# Minibinder mutations against 5-carboxymethyl-2-hydroxymuconate Delta-isomerase

The target was 5-carboxymethyl-2-hydroxymuconate Delta-isomerase from Aliamphritea.

Target sequence: MPHCILECSQDILQRCNQQELMQHCFDAALSSELFTADDIKVRVITLDAQRVGEIDHSQLHIQLKILDGRSVEQRKDLSLRVMTGVHLYLKDSGLTKVSLSVEVTDIERASYSKIIF

Starting binder: SNNMTVDEEIEALEELIEFFKSFLENMIKKGKNPKKQITVKQDLKMFQVQRDMLEETKKTEDKKVQKEARDLIKQLQKAAKKLVKEAKEEAKKQ

Structure prediction before any mutation:
Amino acid sequence: MPHCILECSQDILQRCNQQELMQHCFDAALSSELFTADDIKVRVITLDAQRVGEIDHSQLHIQLKILDGRSVEQRKDLSLRVMTGVHLYLKDSGLTKVSLSVEVTDIERASYSKIIF
Amino acid sequence: SNNMTVDEEIEALEELIEFFKSFLENMIKKGKNPKKQITVKQDLKMFQVQRDMLEETKKTEDKKVQKEARDLIKQLQKAAKKLVKEAKEEAKKQ
Repeated sequence: MPHCILECSQDILQRCNQQELMQHCFDAALSSELFTADDIKVRVITLDAQRVGEIDHSQLHIQLKILDGRSVEQRKDLSLRVMTGVHLYLKDSGLTKVSLSVEVTDIERASYSKIIF
Repeated sequence: SNNMTVDEEIEALEELIEFFKSFLENMIKKGKNPKKQITVKQDLKMFQVQRDMLEETKKTEDKKVQKEARDLIKQLQKAAKKLVKEAKEEAKKQ
């Protein structure tokens, strides 16, 4: 059920492999031990335009949407795991001057529906 | 001050990185639990990021960059304390 949404500057995607970026996000989320692998969904949204304050930086913002009921500590651990896993991948790919952020938000269980077929 | 220089913190962190690399290598050689291997690999990345951030604090005079690095390092250290304790206990069972 976790939805991992990567909102990414186009120049980042031109300088690293998109499938590898998604894989590193997936592995990091899985390492939190909050989810089964089959429930984790990852997608990339390329930004048409962007600005990072007053500096010349690219950006990658990751929204982790998860079912409610986890503790603040579990959500913080998840966000740090995803941030560090993706951070190291981007550095290893030679990228610099990137604003990387991760946000965990709850999905209301009572109004969430899913089916796989 | 809290008893350690940045260089001493980097050195301690490099020892933890080497410990976790060996721990991971041993798990891989024994063919143990692939899900735990993924978790330990991510733990190693957290320590590597901490070390890299500490090195950045040495290279810059920009106080905003220094503060952001210290804040992140503090959060990573807090998240990692349980993981270090568990890994050391597991290593003792050899």

All structures and binding outcomes here were predicted by computer, and none was measured.

## 1. K45E

K45E, in binder helix 2, was predicted to impair binding. The lysine had hydrogen-bonded to target H24 and rested against target L88. With the charge reversed, the binder could not be placed reliably, and the starting sequence remained the template.

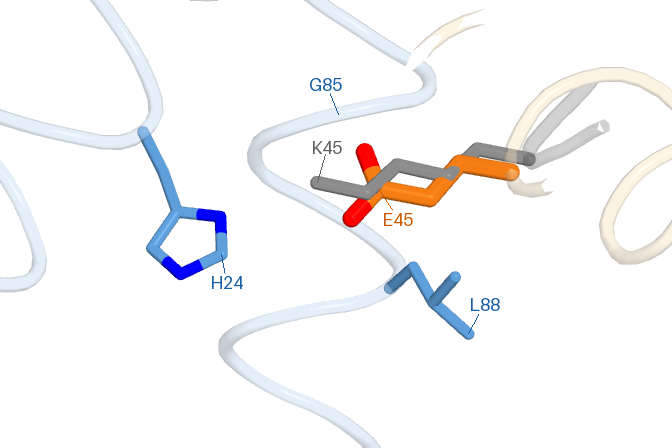
K45E near target H24, G85 and L88, with the old side chain gray, the new one orange and target residues blue. Each close-up shows one of several predicted models, with close polar atoms joined by dashes; the text goes by what most predictions agree on, which may be fewer bonds.

## 2. M27L/K45L/A79V

M27L/K45L/A79V was computed to be unfavorable. Binder M27, in helix 1, had made no lasting contact, and A79, in helix 3, had only grazed target L80. Leucine at 45 could not hydrogen-bond to target H24, but with no dependable binding mode, the cause stayed open.

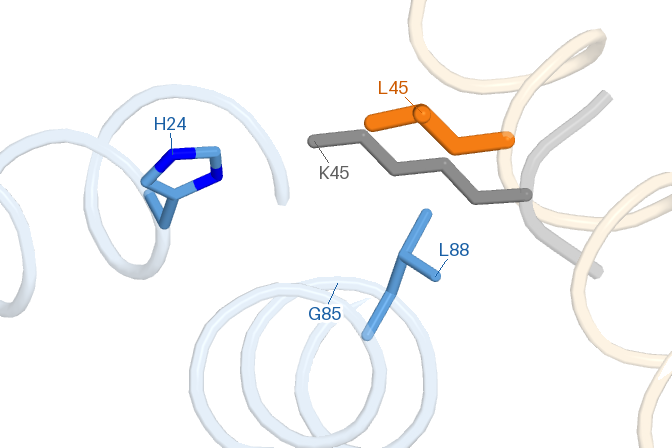
K45L near target H24, G85 and L88.

## 3. Q42V

Predicted binding was essentially unchanged by Q42V, in helix 2. Valine kept the glutamine's contacts with target A28 and S31 and added R81. Binder K35 reached target L30 and binder M46 reached R81, while binder T39 lost its hydrogen bond to target E33. Gains and losses may have cancelled, and the template stayed.

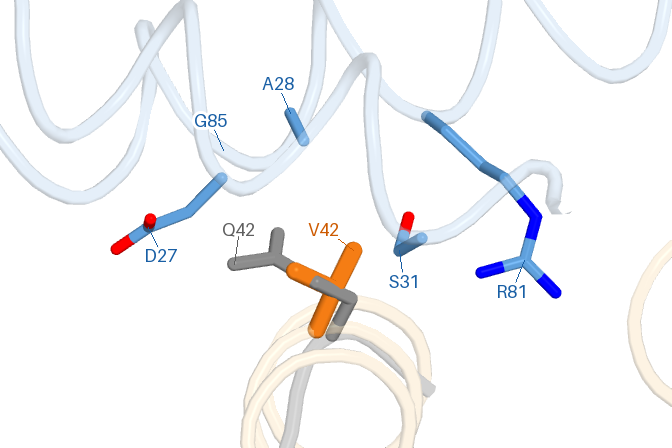
Q42V among target A28, S31 and R81.

## 4. D52R/L72M/L76M

D52R/L72M/L76M was predicted to diminish binding, and no trustworthy complex emerged. Binder D52, in helix 2, had formed a salt bridge with target K91, which arginine would be expected to repel. In helix 3, L72 had lain against target M83, and L76 against target L80 and T84. Any of these mutations could have contributed.

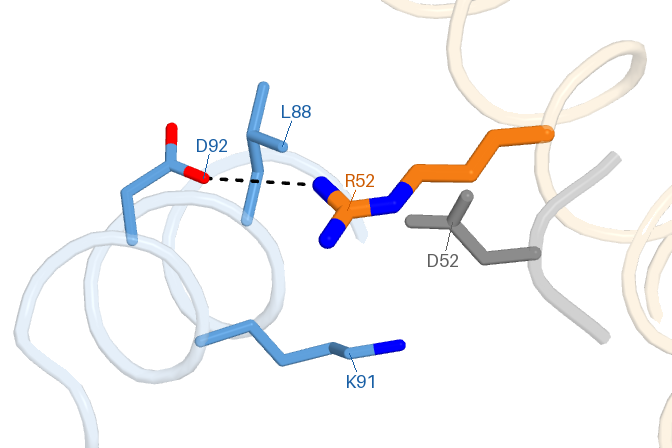
D52R near target L88, K91 and D92.

## 5. K45E/A80T/L83P

K45E/A80T/L83P was predicted to improve binding and became the template. Binder E45 kept the contact with target L88 but lost the hydrogen bond to H24, and binder M46 gained target R81. In helix 3, position 80 made no persistent contact before or after, and position 83 still only brushed target R81.

Since K45E alone had been unfavorable, the gain apparently needed one or both helix 3 mutations. Proline might have altered the helix's shape, but the contacts did not establish a mechanism.

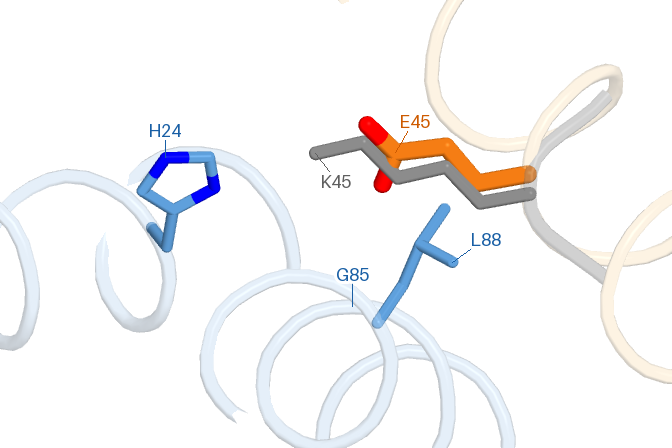
K45E beside target H24, G85 and L88.

## 6. Q42V

On the new template, Q42V was predicted to boost binding greatly, and it was carried forward. Glutamine had touched target A28 and S31, whereas valine sat against S31 and R81. Binder V49 and L76 both lost contact with target T84.

A compact nonpolar side chain may suit the space beside the aliphatic stem of R81. The same mutation had been neutral in design 3, so its value evidently depended on the surrounding sequence.

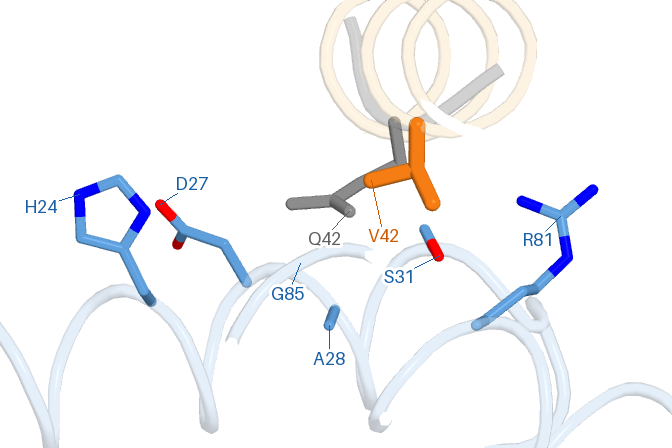
Q42V among target D27, A28, S31 and R81.

## 7. A79V

A79V made no appreciable difference to predicted binding. The larger helix 3 side chain settled against target D77 and L80, which alanine had only skimmed. The closer fit brought no computed benefit, and the mutation was not kept.

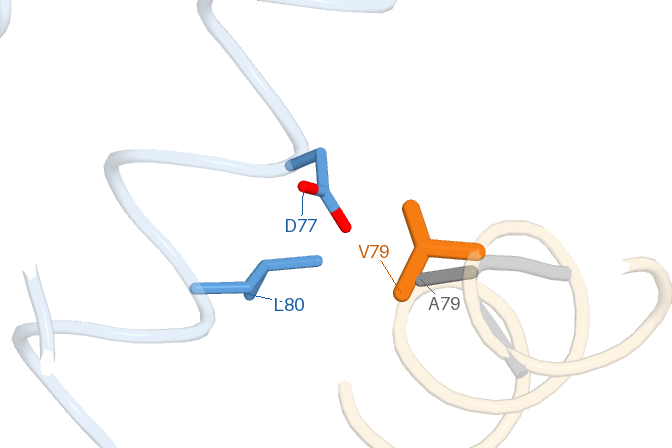
A79V beside target D77 and L80.

## 8. E45N/M46Y/L76P

A large loss of binding was predicted for E45N/M46Y/L76P, which left the binder's placement uncertain. In the template, E45 had met target L88, M46 had met R81 and T84, and L76 had met L80. Tyrosine may have crowded the interface, or proline may have distorted helix 3 where it faced the target.

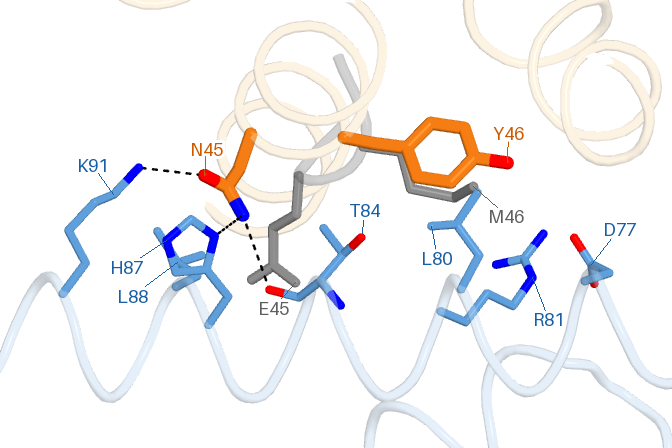
M46Y and E45N near target R81, T84 and L88.

## 9. D43N/E45D/D52S

D43N/E45D/D52S, all in helix 2, was computed to be highly unfavorable. The salt bridges from binder D43 to target R81 and from D52 to target K91 became hydrogen bonds, while D45 still touched target L88. Neutral groups probably held these cations less well.

The early part of helix 2 also loosened its grip. Binder K35 lost its hydrogen bond to the backbone of target F35, K36 its salt bridge with target E33, and I38 its contact with target S31.

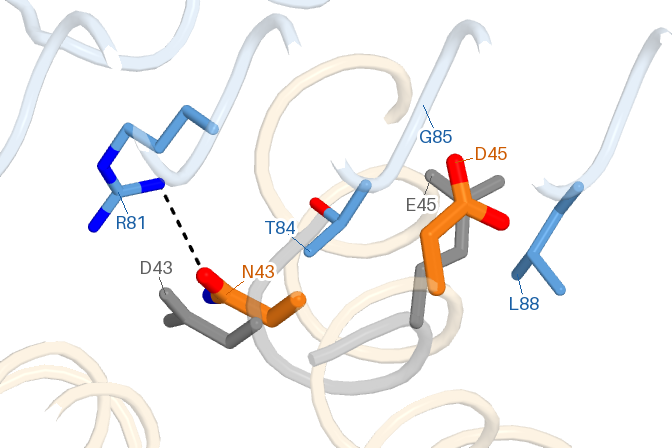
E45D and D43N near target R81, T84 and L88.

## 10. E45Y

E45Y was predicted to impair binding severely. Tyrosine spread across target T84, H87 and L88, where glutamate had touched only L88. However, binder I38 came away from target S31, and T39 no longer nestled against target E33. The ring may have gained local contact at the expense of the fit farther along the helix.

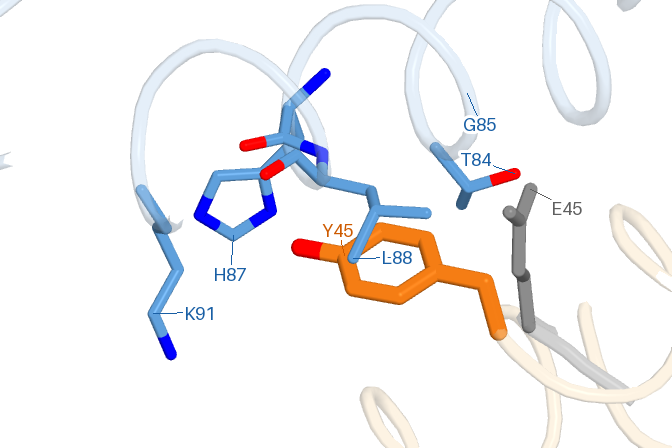
E45Y beside target T84, H87 and L88.

## 11. I38F

Predicted binding diminished sharply with I38F, in helix 2. Isoleucine had rested on target D27 and S31, while phenylalanine lay against H24, D27 and A28, and the binder shifted. Binder V42 and E45 gained target T84, but K35 and T39 lost their hydrogen bonds to the target backbone, and K36 its salt bridge. The ring was probably too bulky for the original seating.

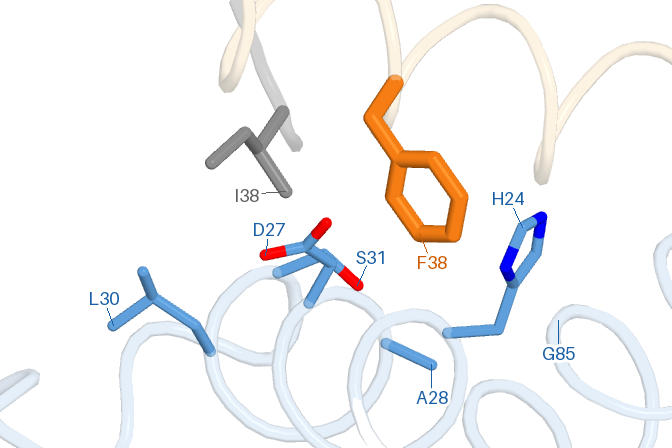
I38F among target H24, D27, A28 and S31.

## 12. M46E

M46E, in helix 2, was computed to be strongly unfavorable. Methionine had lain across target R81 and T84. Glutamate kept only T84 and brought its negative charge close to target D77, while binder Q75 and L76 lost packing against target K76 and L80, respectively. Charge repulsion and the loss of nonpolar surface were both plausible causes.

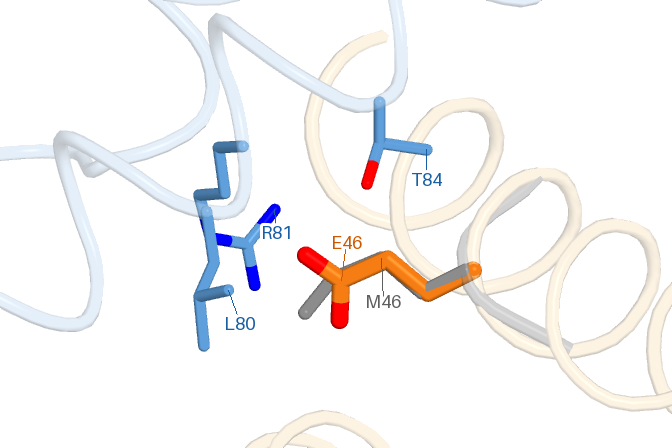
M46E near target L80, R81 and T84.

## 13. D43H/E45A/M46E

D43H/E45A/M46E was predicted to diminish binding greatly. Histidine at 43 scarcely reached target R81, ending the salt bridge, and E46 also lost R81. Alanine at 45 touched target T84 as well as L88, but binder K35, K36 and I38 lost the same contacts as in design 9. M46E had been costly alone, so the other mutations' shares were unclear.

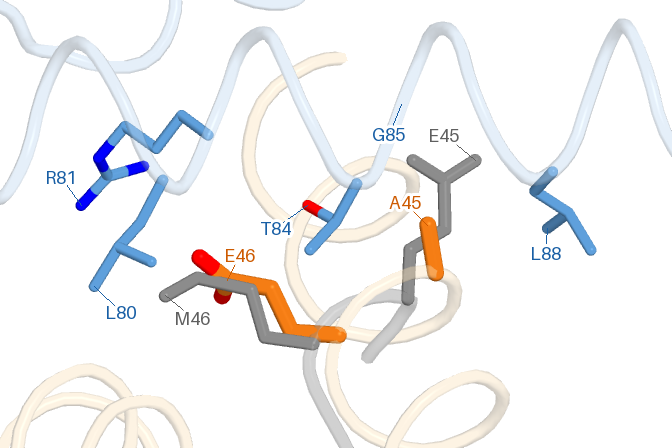
E45A and M46E near target R81, T84 and L88.

## 14. M53Q

M53Q was predicted to impair binding. Neither side chain at this helix 2 position made sustained contact with the target, so the contacts did not explain the result.

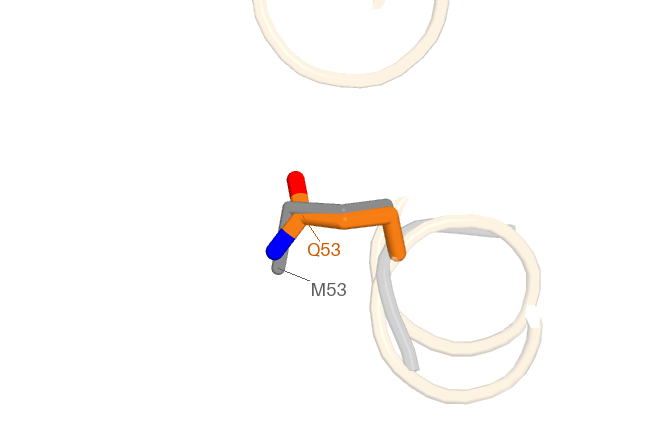
M53Q, with no target residue close enough to be drawn.

## 15. T39L/D43E/D52Y

For T39L/D43E/D52Y, the computed effect was very unfavorable. Leucine at 39 still touched target E33 but lacked threonine's hydrogen bonds to E33 and the S31 backbone. Binder E43 preserved the bridge to target R81, while Y52 traded the bridge to target K91 for packing against H87 and K91. A new salt bridge from binder K41 to target D27 evidently did not compensate, and the K35, K36 and I38 contacts of design 9 were again lost.

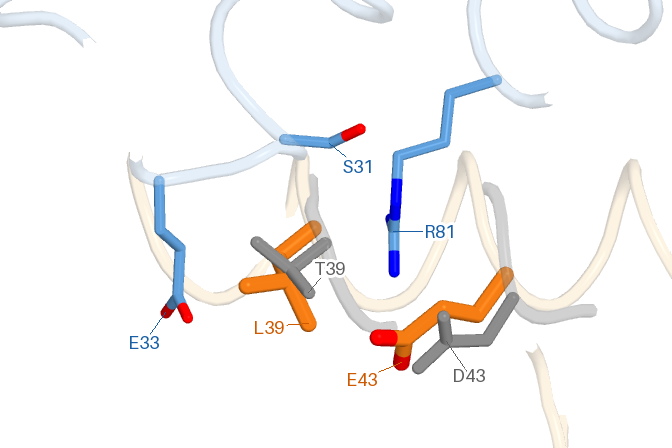
T39L and D43E beside target S31, E33 and R81.

## 16. V42I/D52E/Q75K

V42I/D52E/Q75K was predicted to impair binding heavily. Isoleucine at 42 kept target R81 but exchanged S31 for A28, and E52 retained the bridge to target K91. In helix 3, Q75 had hydrogen-bonded to target K76, whereas lysine touched only target L80, perhaps repelled by the like charge. Binder K35, K36 and I38 also loosened their hold, and no single mutation could be blamed.

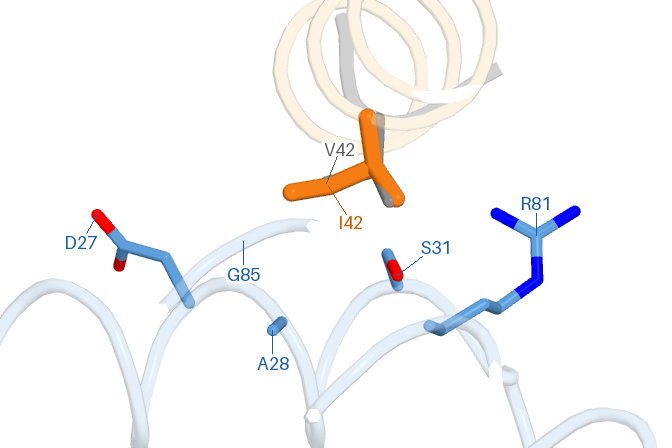
V42I among target A28, S31 and R81.

## 17. D43F

D43F was predicted to diminish binding steeply. Phenylalanine made only glancing contact with target R81, where aspartate had formed a salt bridge. Binder K35, K36 and I38 lost their links to target F35, E33 and S31, respectively. As a lone mutation, this suggested that the acidic side chain helped seat helix 2.

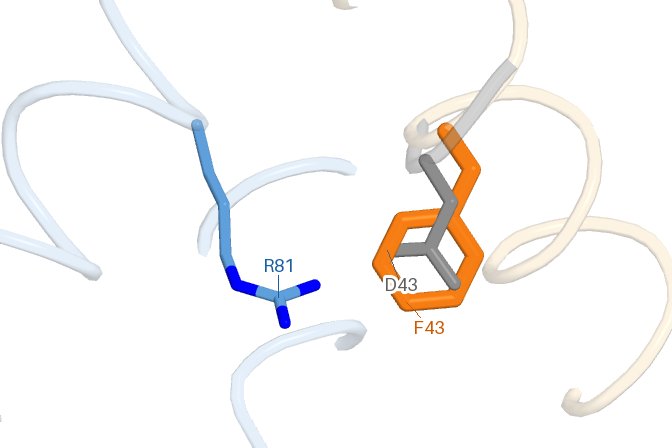
D43F beside target R81.

## 18. E45N/L72Y/Q75K

E45N/L72Y/Q75K was computed to be deeply unfavorable. Binder N45 stayed against target L88, and Y72 extended from target M83 to T84 and H87, hydrogen-bonding to the histidine. However, K75 lost target K76, and the same K35, K36 and I38 contacts disappeared. Extra contact at one end of the interface apparently could not offset these losses.

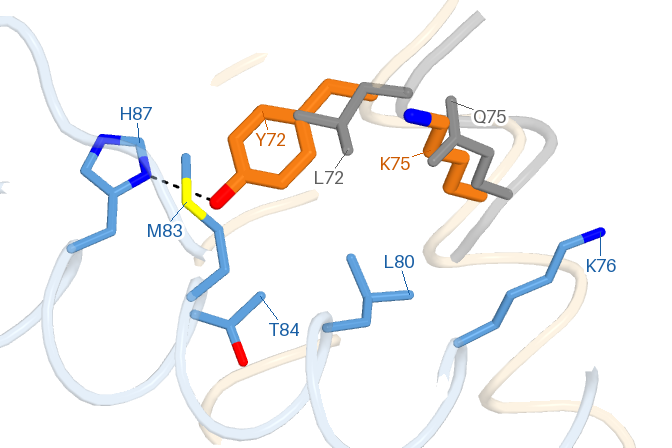
L72Y and Q75K near target K76, L80, M83 and H87.

## 19. K36H/T39H/E45Y

Predicted binding was greatly impaired by K36H/T39H/E45Y. Histidine at 36 gave up the salt bridge to target E33. Histidine at 39 lay against target S31 and E33 without threonine's hydrogen bonds, and Y45 touched only target L88. Lost polar pairing probably mattered, although E45Y had been very unfavorable on its own.

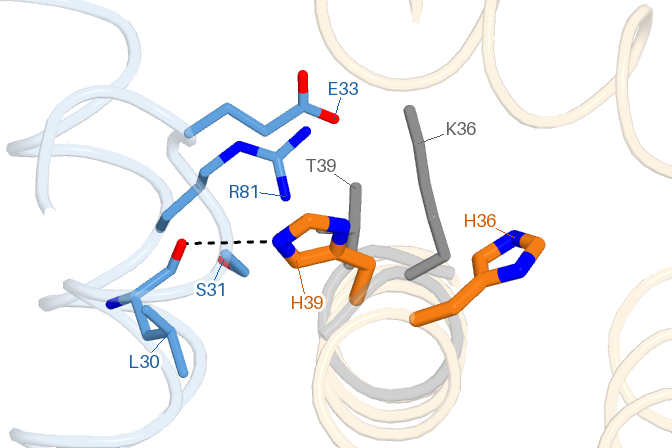
T39H and K36H near target S31 and E33.

## The resulting binder

Design 6 was the best overall. It carried Q42V/K45E/A80T/L83P, had a confidently modelled interface, and was predicted to bind far better than the starting sequence.

Final binder: SNNMTVDEEIEALEELIEFFKSFLENMIKKGKNPKKQITVKVDLEMFQVQRDMLEETKKTEDKKVQKEARDLIKQLQKATKKPVKEAKEEAKKQ

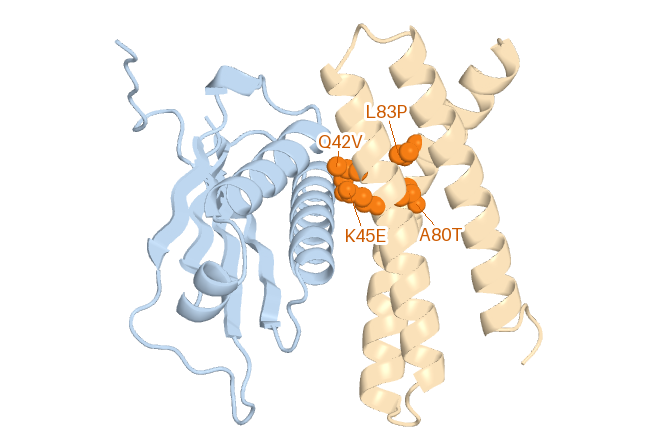
The final complex, with the target pale blue, the binder pale orange and side chains that differ from the start as orange spheres.

## What the predictions favored for this target

Binder helices 2 and 3 carried the interface. Early in helix 2, the predictions favored K35, K36 and T39 making polar links around the target's E33–F35 loop, with aliphatic I38 against target D27 and S31. Contacts in this region were lost in many unfavorable designs.

In the middle, they favored compact V42 and nonpolar M46 against target R81, with acidic D43 pairing with its charge. Binder E45 and V49 covered target L88, and acidic D52 paired with target K91. In helix 3, L72 and L76 met target M83 and L80, and neutral, polar Q75 hydrogen-bonded to target K76. Support for positions 36, 39, 52, 72, 75 and 76 came only from combined mutations, and positions 35 and 49 were never varied.

The predictions argued against aromatic rings at binder positions 38, 43 and 45, and against glutamate at 46, near target D77. Added contact alone did not ensure a predicted gain, and both K45E and Q42V were favorable only alongside A80T/L83P.